Designing a nanobody against a bacterial adhesin

The target is an adhesin from Gammaproteobacteria, possibly a single domain of the protein.

Target sequence: MTLFADNSVSGEYNNGGAIFAKENSTINLANVIFDSNVAGGYGGAIYSAGTNDTGAADLRVTNAVFHNNIANDGKGGAIYTINNDVYLSDDAFNNNQAYTSTSV

The binder is a 116-residue nanobody, numbered sequentially along its chain rather than by an antibody scheme.

Starting binder sequence: QVQLQESGGGLVQPGGSLRLSCAASGDVSSIKVVGWYRQSPGKQRELVATIFSNGATGHVYSVKGRFTISRENAKNAWYLQMNSLKPEDTGVYYCHAFLRGGSDSWGQGTQVTVSS

The two are predicted to dock like this:
């Protein structure tokens, strides 16, 4: 698949507009565009989160474009990752936005 | 910089076909991916199809099987073959290039109208 467009999740705790990855996963993406994906929380296009105890959610992205992805209440307009290895090569990022609400 | 020029739009009846062309000039070797976008009346511009410099293609579900993006390396040109056109395909079609440095370039658009 070379195209993830117009994917959304709503709500401030819903992450990864196009892809949500959790521990014990390895995501390899090449020659792909993420366009206009929206997360209510973190990672407008991709959210990838490992854990300290049970395994990484490693992410490898090559020759990709991230365009107009939005994190509505969080970080990583295009990509948010935590507790994992991330490899990004020959990627382009254009007009990705992250918005934060007032935290309590 | 890259300059893009679309052509091939027009008026066509439902079920008909059109072929859009996008010609690039300038620093064409910097182009990473070309996309066709469309903007229907009252809607936001949306991605329709993409082709990467290595030949990998993608099409949105609503046009898959009907539209085919392609390129001709010798002419620095990209095409969108549109078959089985429907009234909902009506809109302005834009050629767009993402460049390796993270910048982009848009063409001026070509009108496609699908009407009886």
């Amino acid at each position: 698949m070379t195209l993830f467009a117009d994917n959304s999740v709503s709500g401030e705790y819903n992450n990864g507009g196009a892809i949500f990855a959790k521990e014990n996963s390895t995501i390899n993406l090449a020659n792909v565009i993420f366009d206009s994906n929206v997360a209510g929380g973190y990672g407008g296009a991709i959210y990838s989160a490992g854990t300290n105890d049970t395994g990484a959610a490693d992410l490898r992205v090559t020759n990709a474009v991230f365009h107009n992805n939005i994190a509505n209440d969080g970080k990583g307009g295009a990509i948010y990752t935590i507790n994992n290895d991330v490899y990004l090569s020959d990627d382009a990022f254009n007009n990705n936005q992250a918005y934060t609400s007032t935290s309590v | 910089q890259v300059q893009l020029q679309e052509s091939g739009g027009g008026l066509v009846q439902p079920g008909g076909s059109l072929r859009l062309s996008c010609a690039a000039s300038g620093d064409v070797s910097s182009i990473k991916v070309v996309g066709w976008y469309r903007q229907s009346p009252g809607k936001q511009r949306e991605l329709v199809a993409t082709i990467f410099s290595n030949g990998a293609t993608g099409h949105v579900y609503s046009v898959k099987g009907r539209f085919t993006i392609s390129r001709e390396n010798a002419k620095n040109a990209w095409y969108l073959q549109m078959n089985s056109l429907k009234p909902e395909d009506t809109g302005v079609y834009y050629c767009h290039a993402f460049l390796r440095g993270g910048s982009d370039s848009w063409g001026q658009g070509t009108q496609v109208t699908v009407s009886s």

The target site consists mostly of strand residues, including the nonpolar Leu3, Ile33, Val65 and Ala92 and the polar Asp35, His67 and Asn94, with loop residues such as Asn31, Asn63 and Asp90. All structures and outcomes here are a model's predictions, unverified by experiment. Each variant is compared with the parent sequence, meaning the best design up to that point. Changes always refer to the binder.

1. Problem: After Ser103Arg in CDR3, does predicted binding go down? Solution: No, it stays about level. Ser103 has no steady contact with the target, and arginine only grazes target Asn94, so its charge apparently finds little to pair with. The parent sequence is unchanged.

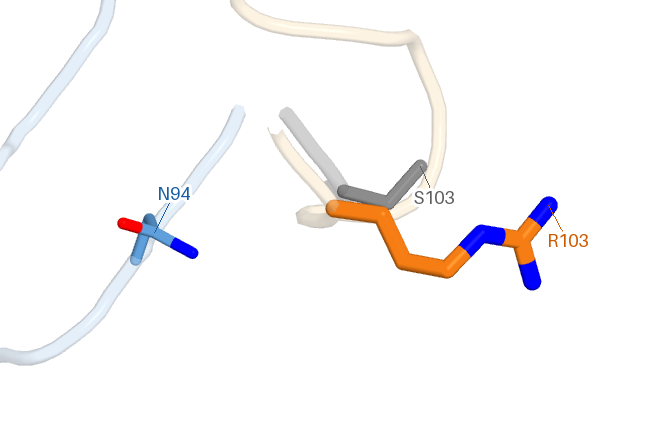
Ser103Arg near target Asn94, with the old side chain gray, the new one orange and target residues blue. Each close-up shows one of several predicted models, with close polar atoms joined by dashes; the discussion ignores those that don't recur across predictions.

2. Problem: What would you anticipate from Phe52Thr, Thr57Leu and Gly58His in CDR2, with Phe98Lys in CDR3? Solution: A large predicted decline, with no reliable docking. In the parent, Phe52 lies against target Asn31, Val32 and Ile33, Phe98 covers target Val65 and Asn94, and the backbones of binder residues 57 and 58 hydrogen bond to target Thr2. Trading both rings for polar groups plausibly removes hydrophobic contact, but no single change can be blamed.

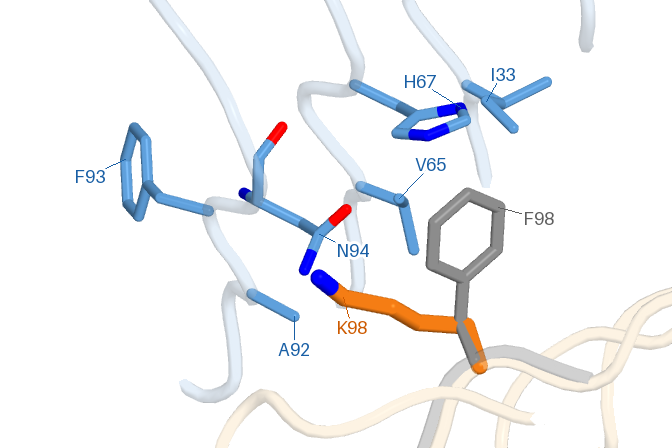
Phe98Lys overlaid on the parent's pose, near target Ile33, Val65, His67 and Asn94.

3. Problem: Should a variant with Lys32Leu in CDR1, plus Phe52Gln and Gly58Thr in CDR2, be expected to bind worse than the parent? Solution: Yes, far worse, and the model cannot place it with confidence. Lys32 forms a salt bridge with target Asp90 and hydrogen bonds to that residue's backbone and to target Asn63. Leucine can do none of this, though the lost Phe52 ring or the added side chain at 58 may also contribute.

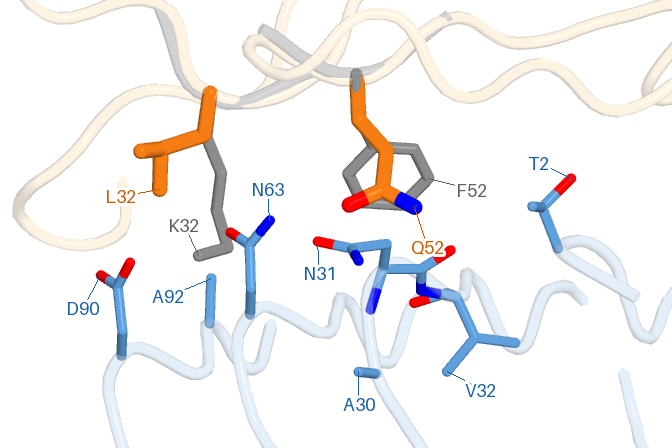
Lys32Leu and Phe52Gln overlaid on the parent's pose, near target Asn31, Val32, Asn63 and Asp90.

4. Problem: Is Thr57Ala in CDR2 predicted to bind better or worse? Solution: Neither; it is about the same. The hydrogen bond to target Thr2 comes from the binder's backbone, so alanine preserves it. The parent keeps threonine.

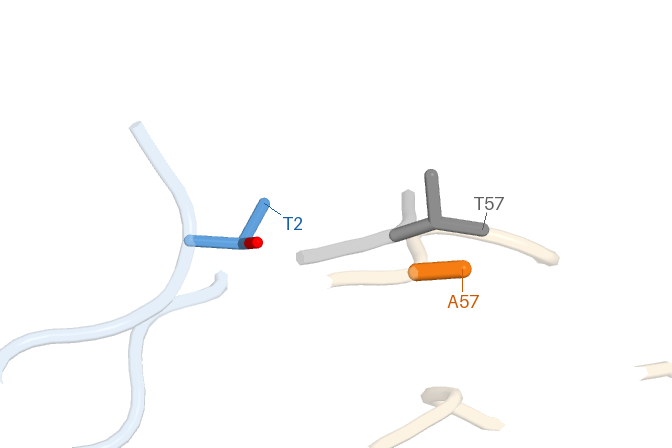
Thr57Ala beside target Thr2.

5. Problem: Does Thr50Ser in CDR2 lower predicted binding? Solution: No, it holds roughly steady. Thr50 rests on target Ile33, whereas serine, a methyl group smaller, hardly reaches it. That contact seems to contribute little, and the change is not adopted.

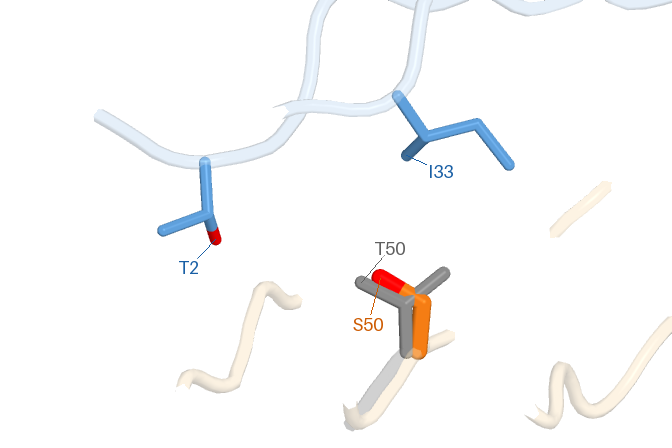
Thr50Ser near target Thr2 and Ile33.

6. Problem: If you try Phe98His in CDR3, what do you expect? Solution: A steep fall in predicted binding, with no dependable pose. Phe98 sits against target Val65 and Asn94. Histidine is still a ring but is more polar, which suggests that the surface around Val65 needs a nonpolar partner.

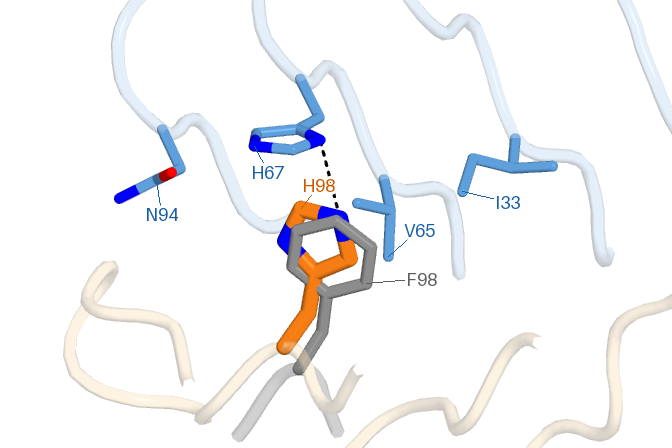
Phe98His among target Ile33, Val65, His67 and Asn94.

7. Problem: Should Asn54His and His59Leu in CDR2, with Phe98Lys and Arg100Tyr in CDR3, weaken predicted binding? Solution: Yes, greatly, leaving the docking uncertain. In the parent, Asn54 hydrogen bonds to target Asn31, His59 brushes target Leu3, and Arg100 forms a salt bridge with target Asp90. A charged lysine beside target Val65 is a likely culprit given variant 6, but it is not tested alone.

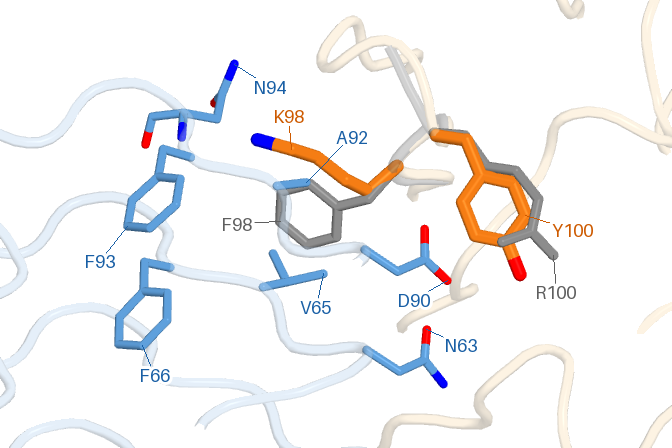
Phe98Lys and Arg100Tyr overlaid on the parent's pose, near target Val65, Asp90, Ala92 and Asn94.

8. Problem: Does Asp104Ser in CDR3 make predicted binding better or worse? Solution: Better. Asp104 lightly touches target His67 and Asn94, while serine lightly touches only Asn94. No new contact explains the gain, although shedding a negative charge may help against an acidic target. This variant becomes the parent sequence.

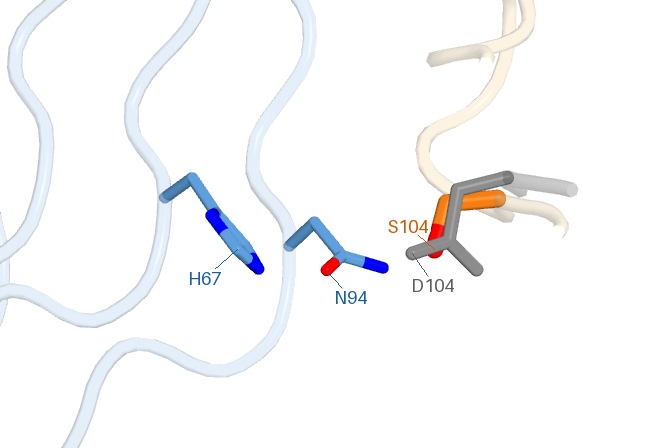
Asp104Ser near target His67 and Asn94.

9. Problem: After Leu99Phe in CDR3, does predicted binding drop? Solution: No, it rises. Both side chains merely skim target Ala92, so the contacts do not account for the result. The ring might help support the loop's shape. Phe99 is carried forward.

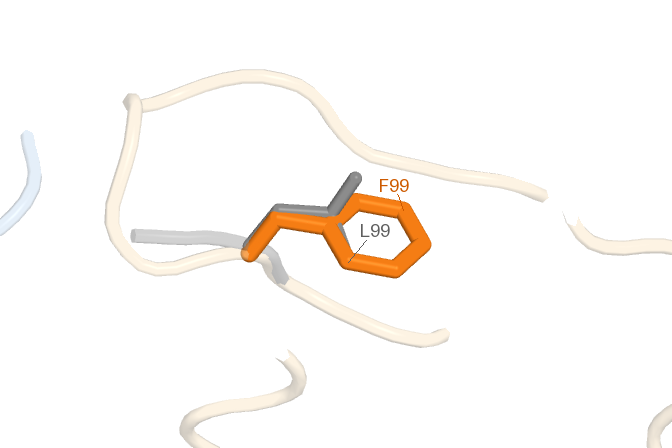
Leu99Phe, with no target residue close enough to be drawn.

10. Problem: What would you anticipate from Val34Met in CDR1, Ala56Leu in CDR2 and Gly102Ser in CDR3? Solution: A predicted improvement. Leu56 settles against target Asn31, which alanine scarcely reached. Ser102 keeps glycine's backbone hydrogen bond to target Asn94, adds a bond to the backbone of target Phe93, and rests on target Ala92. Position 34 has no steady target contact either way. Elsewhere, binder Leu47 loses contact with target Leu3 and Ile33, and binder Val60 with Leu3. The new contacts plausibly outweigh these losses, but the credit cannot be divided. All three changes enter the parent sequence.

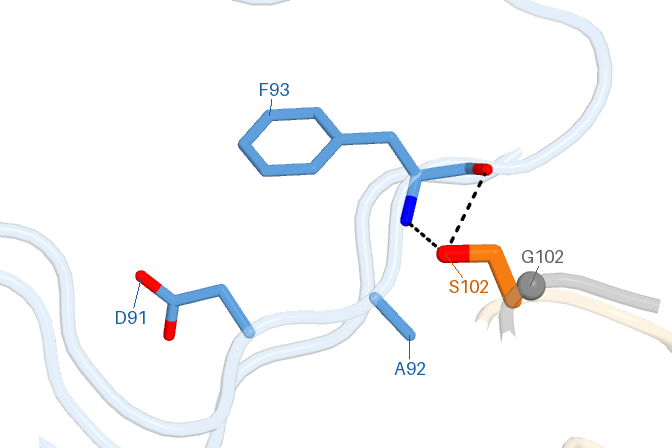
Gly102Ser beside target Asp91, Ala92 and Phe93.

11. Problem: Should Phe52Tyr in CDR2, with Phe98Tyr and Phe99Trp in CDR3, be expected to bind worse? Solution: Yes, much worse, with no trustworthy pose. In this parent, Phe52 contacts target Asn31 and Val32, Phe98 contacts target Ile33, Val65 and His67, and Phe99 skims target Ala92. The tyrosine hydroxyls could be buried without partners, or tryptophan could crowd the loop; this variant cannot distinguish the causes.

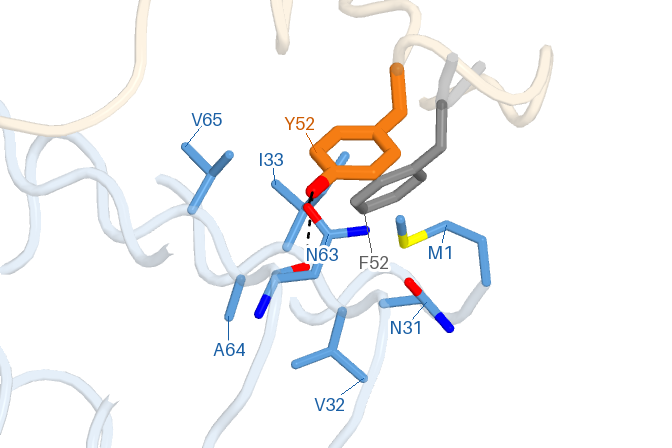
Phe52Tyr near target Asn31, Val32, Ile33 and Asn63.

12. Problem: Is a variant with Leu56Tyr in CDR2, plus Ser103Asp and Ser104Lys in CDR3, predicted to bind better or worse? Solution: Far worse, and its placement is unreliable. Leu56 lies on target Asn31, and both serines graze target Asn94. A bulkier ring at the first site or two new charges at the second may be responsible.

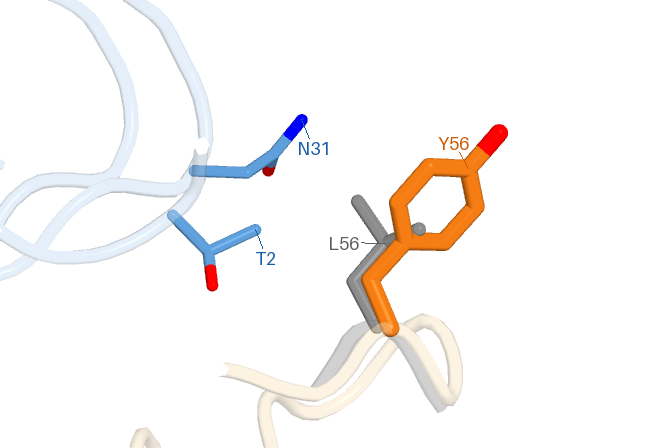
Leu56Tyr overlaid on the parent's pose, near target Thr2 and Asn31.

13. Problem: With Phe99Asp in CDR3, does predicted binding go down? Solution: Yes, it does. Aspartate makes the same marginal contact with target Ala92, so contacts again offer no explanation. Together with variant 9, this hints that a sizeable nonpolar residue supports the loop. Phe99 stays.

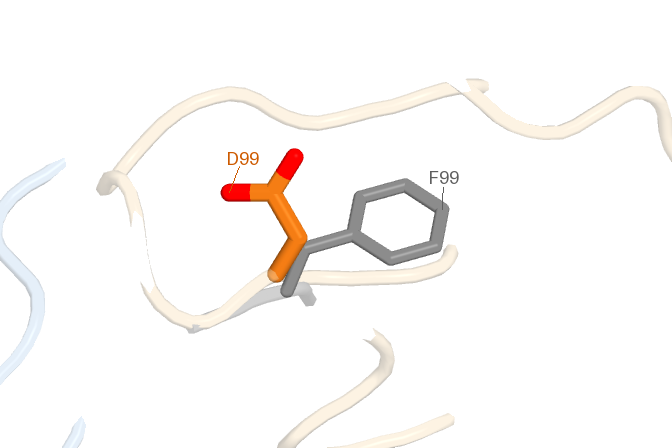
Phe99Asp, with no target residue near enough to appear.

14. Problem: If you combine Thr57Ala in CDR2 with Phe98Val, Arg100Tyr and Gly101Asp in CDR3, what do you expect? Solution: An improvement in predicted binding. Val98 keeps the contact with target Val65 while giving up Ile33 and His67, consistent with nonpolar character mattering more than a ring. Arg100 only brushes target Asp90 in this parent, as does its replacement, and position 101 has no steady contact before or after. Ala57 grazes target Met1. The binder loses the backbone bonds from 57 and 58 to target Thr2, and the bond from Asn54 to target Asn31. In exchange, binder Lys32 gains contact with target Asp91, and binder Leu47 and Thr50 with target Leu3. The binder may be seated slightly differently, but no one change earns the credit. All four are carried forward.

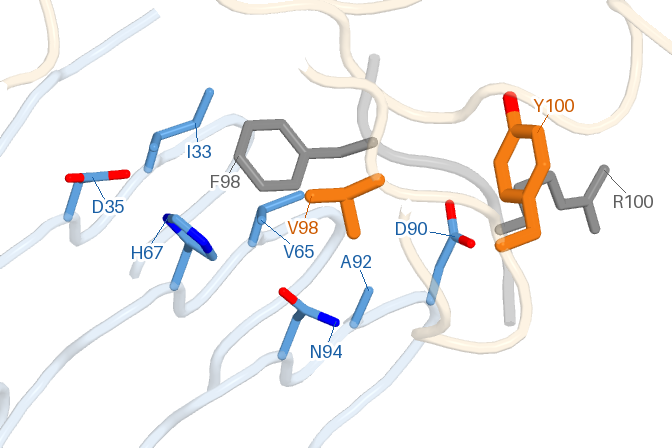
Phe98Val and Arg100Tyr near target Ile33, Val65, His67 and Asp90.

15. Problem: Should Phe52Ser, Leu56Phe and Ala57Gly in CDR2, with Ser102Leu in CDR3, reduce predicted binding? Solution: Yes, sharply, and no convincing pose emerges. Phe52 now spans target Met1, Asn31, Val32, Ile33 and Asn63, too broad a patch for serine. Leu56 covers target Met1 and Asn31, Ala57 grazes Met1, and Ser102 bonds to the backbone of target Phe93, which a leucine side chain cannot do. Several losses may add up.

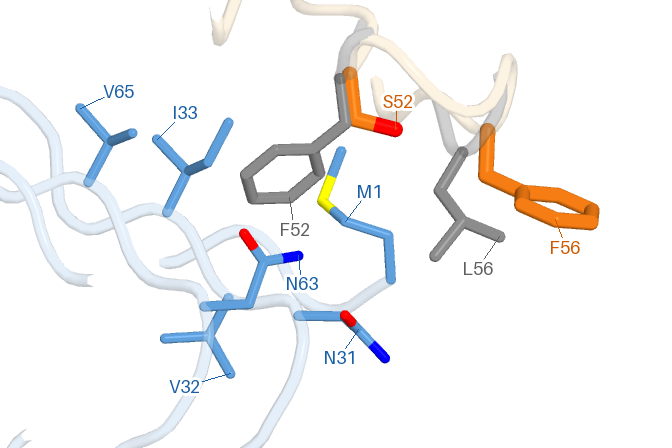
Phe52Ser and Leu56Phe overlaid on the parent's pose, near target Met1, Asn31, Val32 and Ile33.

16. Problem: Is Phe52Ile in CDR2 predicted to bind better or worse? Solution: Far worse. Isoleucine still meets target Met1 and Asn31 but loses Val32, Ile33 and Asn63. A close approach of like charges, binder Glu46 and target Asp6, also disappears, without rescuing the variant. Hydrophobicity alone seems insufficient, since this shorter, branched side chain leaves much of the patch uncovered.

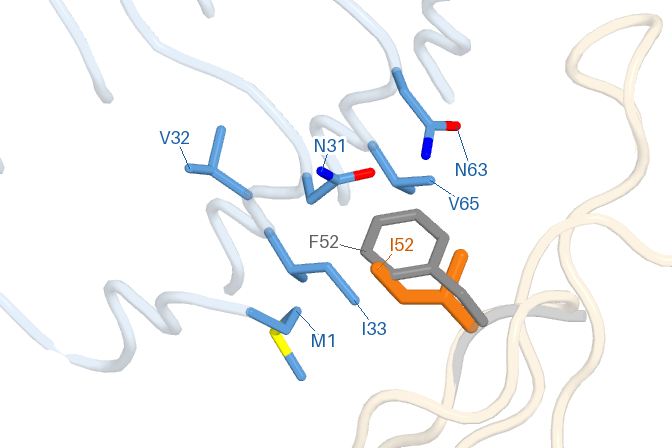
Phe52Ile near target Met1, Asn31, Val32, Ile33 and Asn63.

17. Problem: After Ala57Asn in CDR2, does predicted binding fall? Solution: No, it stays about level. Either residue just grazes target Met1. Binder Phe52 loses contact with target Val32, and binder Leu56 with Met1, at no evident cost. As in variant 4, position 57 appears tolerant of small residues. The parent keeps alanine.

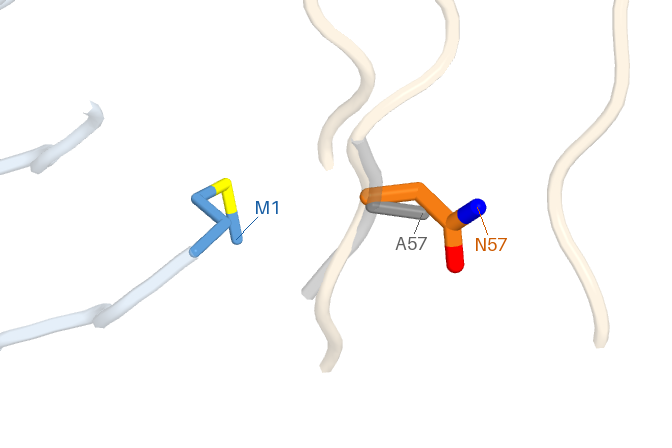
Ala57Asn beside target Met1.

18. Problem: What would you anticipate from Phe52Met in CDR2? Solution: Essentially no change in predicted binding. Methionine retains target Met1, Asn31, Val32 and Ile33, missing only Asn63, and binder Asn54 regains its hydrogen bond to Asn31. Its long, flexible side chain apparently reaches where isoleucine cannot. The parent keeps phenylalanine.

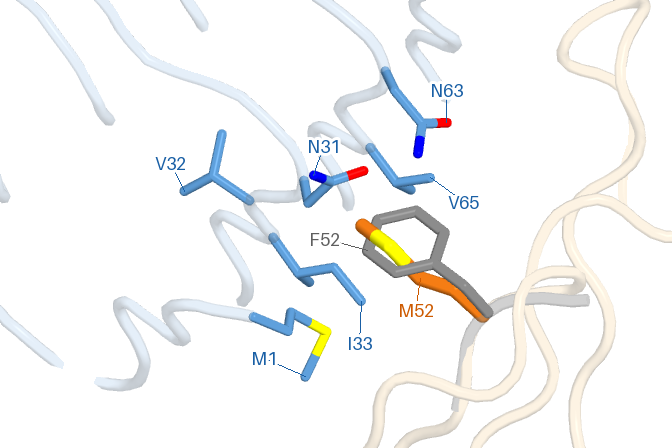
Phe52Met near target Met1, Asn31, Val32, Ile33 and Asn63.

The best design overall is variant 14, which has a confidently modelled interface and is predicted to bind far better than the start. It carries Val34Met, Ala56Leu, Thr57Ala, Phe98Val, Leu99Phe, Arg100Tyr, Gly101Asp, Gly102Ser and Asp104Ser.

Final binder sequence: QVQLQESGGGLVQPGGSLRLSCAASGDVSSIKVMGWYRQSPGKQRELVATIFSNGLAGHVYSVKGRFTISRENAKNAWYLQMNSLKPEDTGVYYCHAVFYDSSSSWGQGTQVTVSS

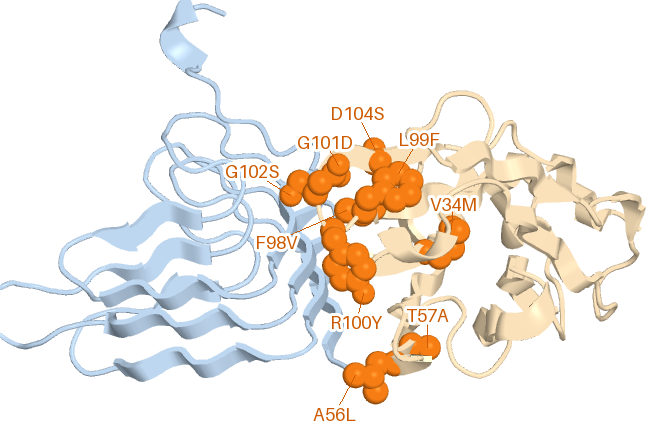
The final complex, with the target pale blue, the binder pale orange and side chains that differ from the start as orange spheres.

The predictions favor a binder with nonpolar side chains at two main positions. Position 52 needs the reach to cover target Asn31, Val32 and Ile33, which phenylalanine or methionine supplies. Position 98 needs a nonpolar partner for target Val65, such as phenylalanine or valine. Phenylalanine is also preferred at 99, despite its minimal target contact.

Around these, the best model uses binder Lys32 to pair with target Asp90 and Asn63, and framework Tyr37 to hydrogen bond to target Asp35 and His67. Binder Leu47 and Thr50 cover target Leu3, and Leu56 covers target Met1 and Asn31. Small polar side chains suit the strand around target Phe93, where Ser102 bonds to the backbone and Ser104 to Asn94. Of these supporting residues, only Ser104 has a benefit shown by a single change.

The predictions argue against isoleucine at 52, histidine at 98, and aspartate at 99 or 104. Other polar or charged replacements at 52 and 98 also look risky, although they appear only alongside other changes.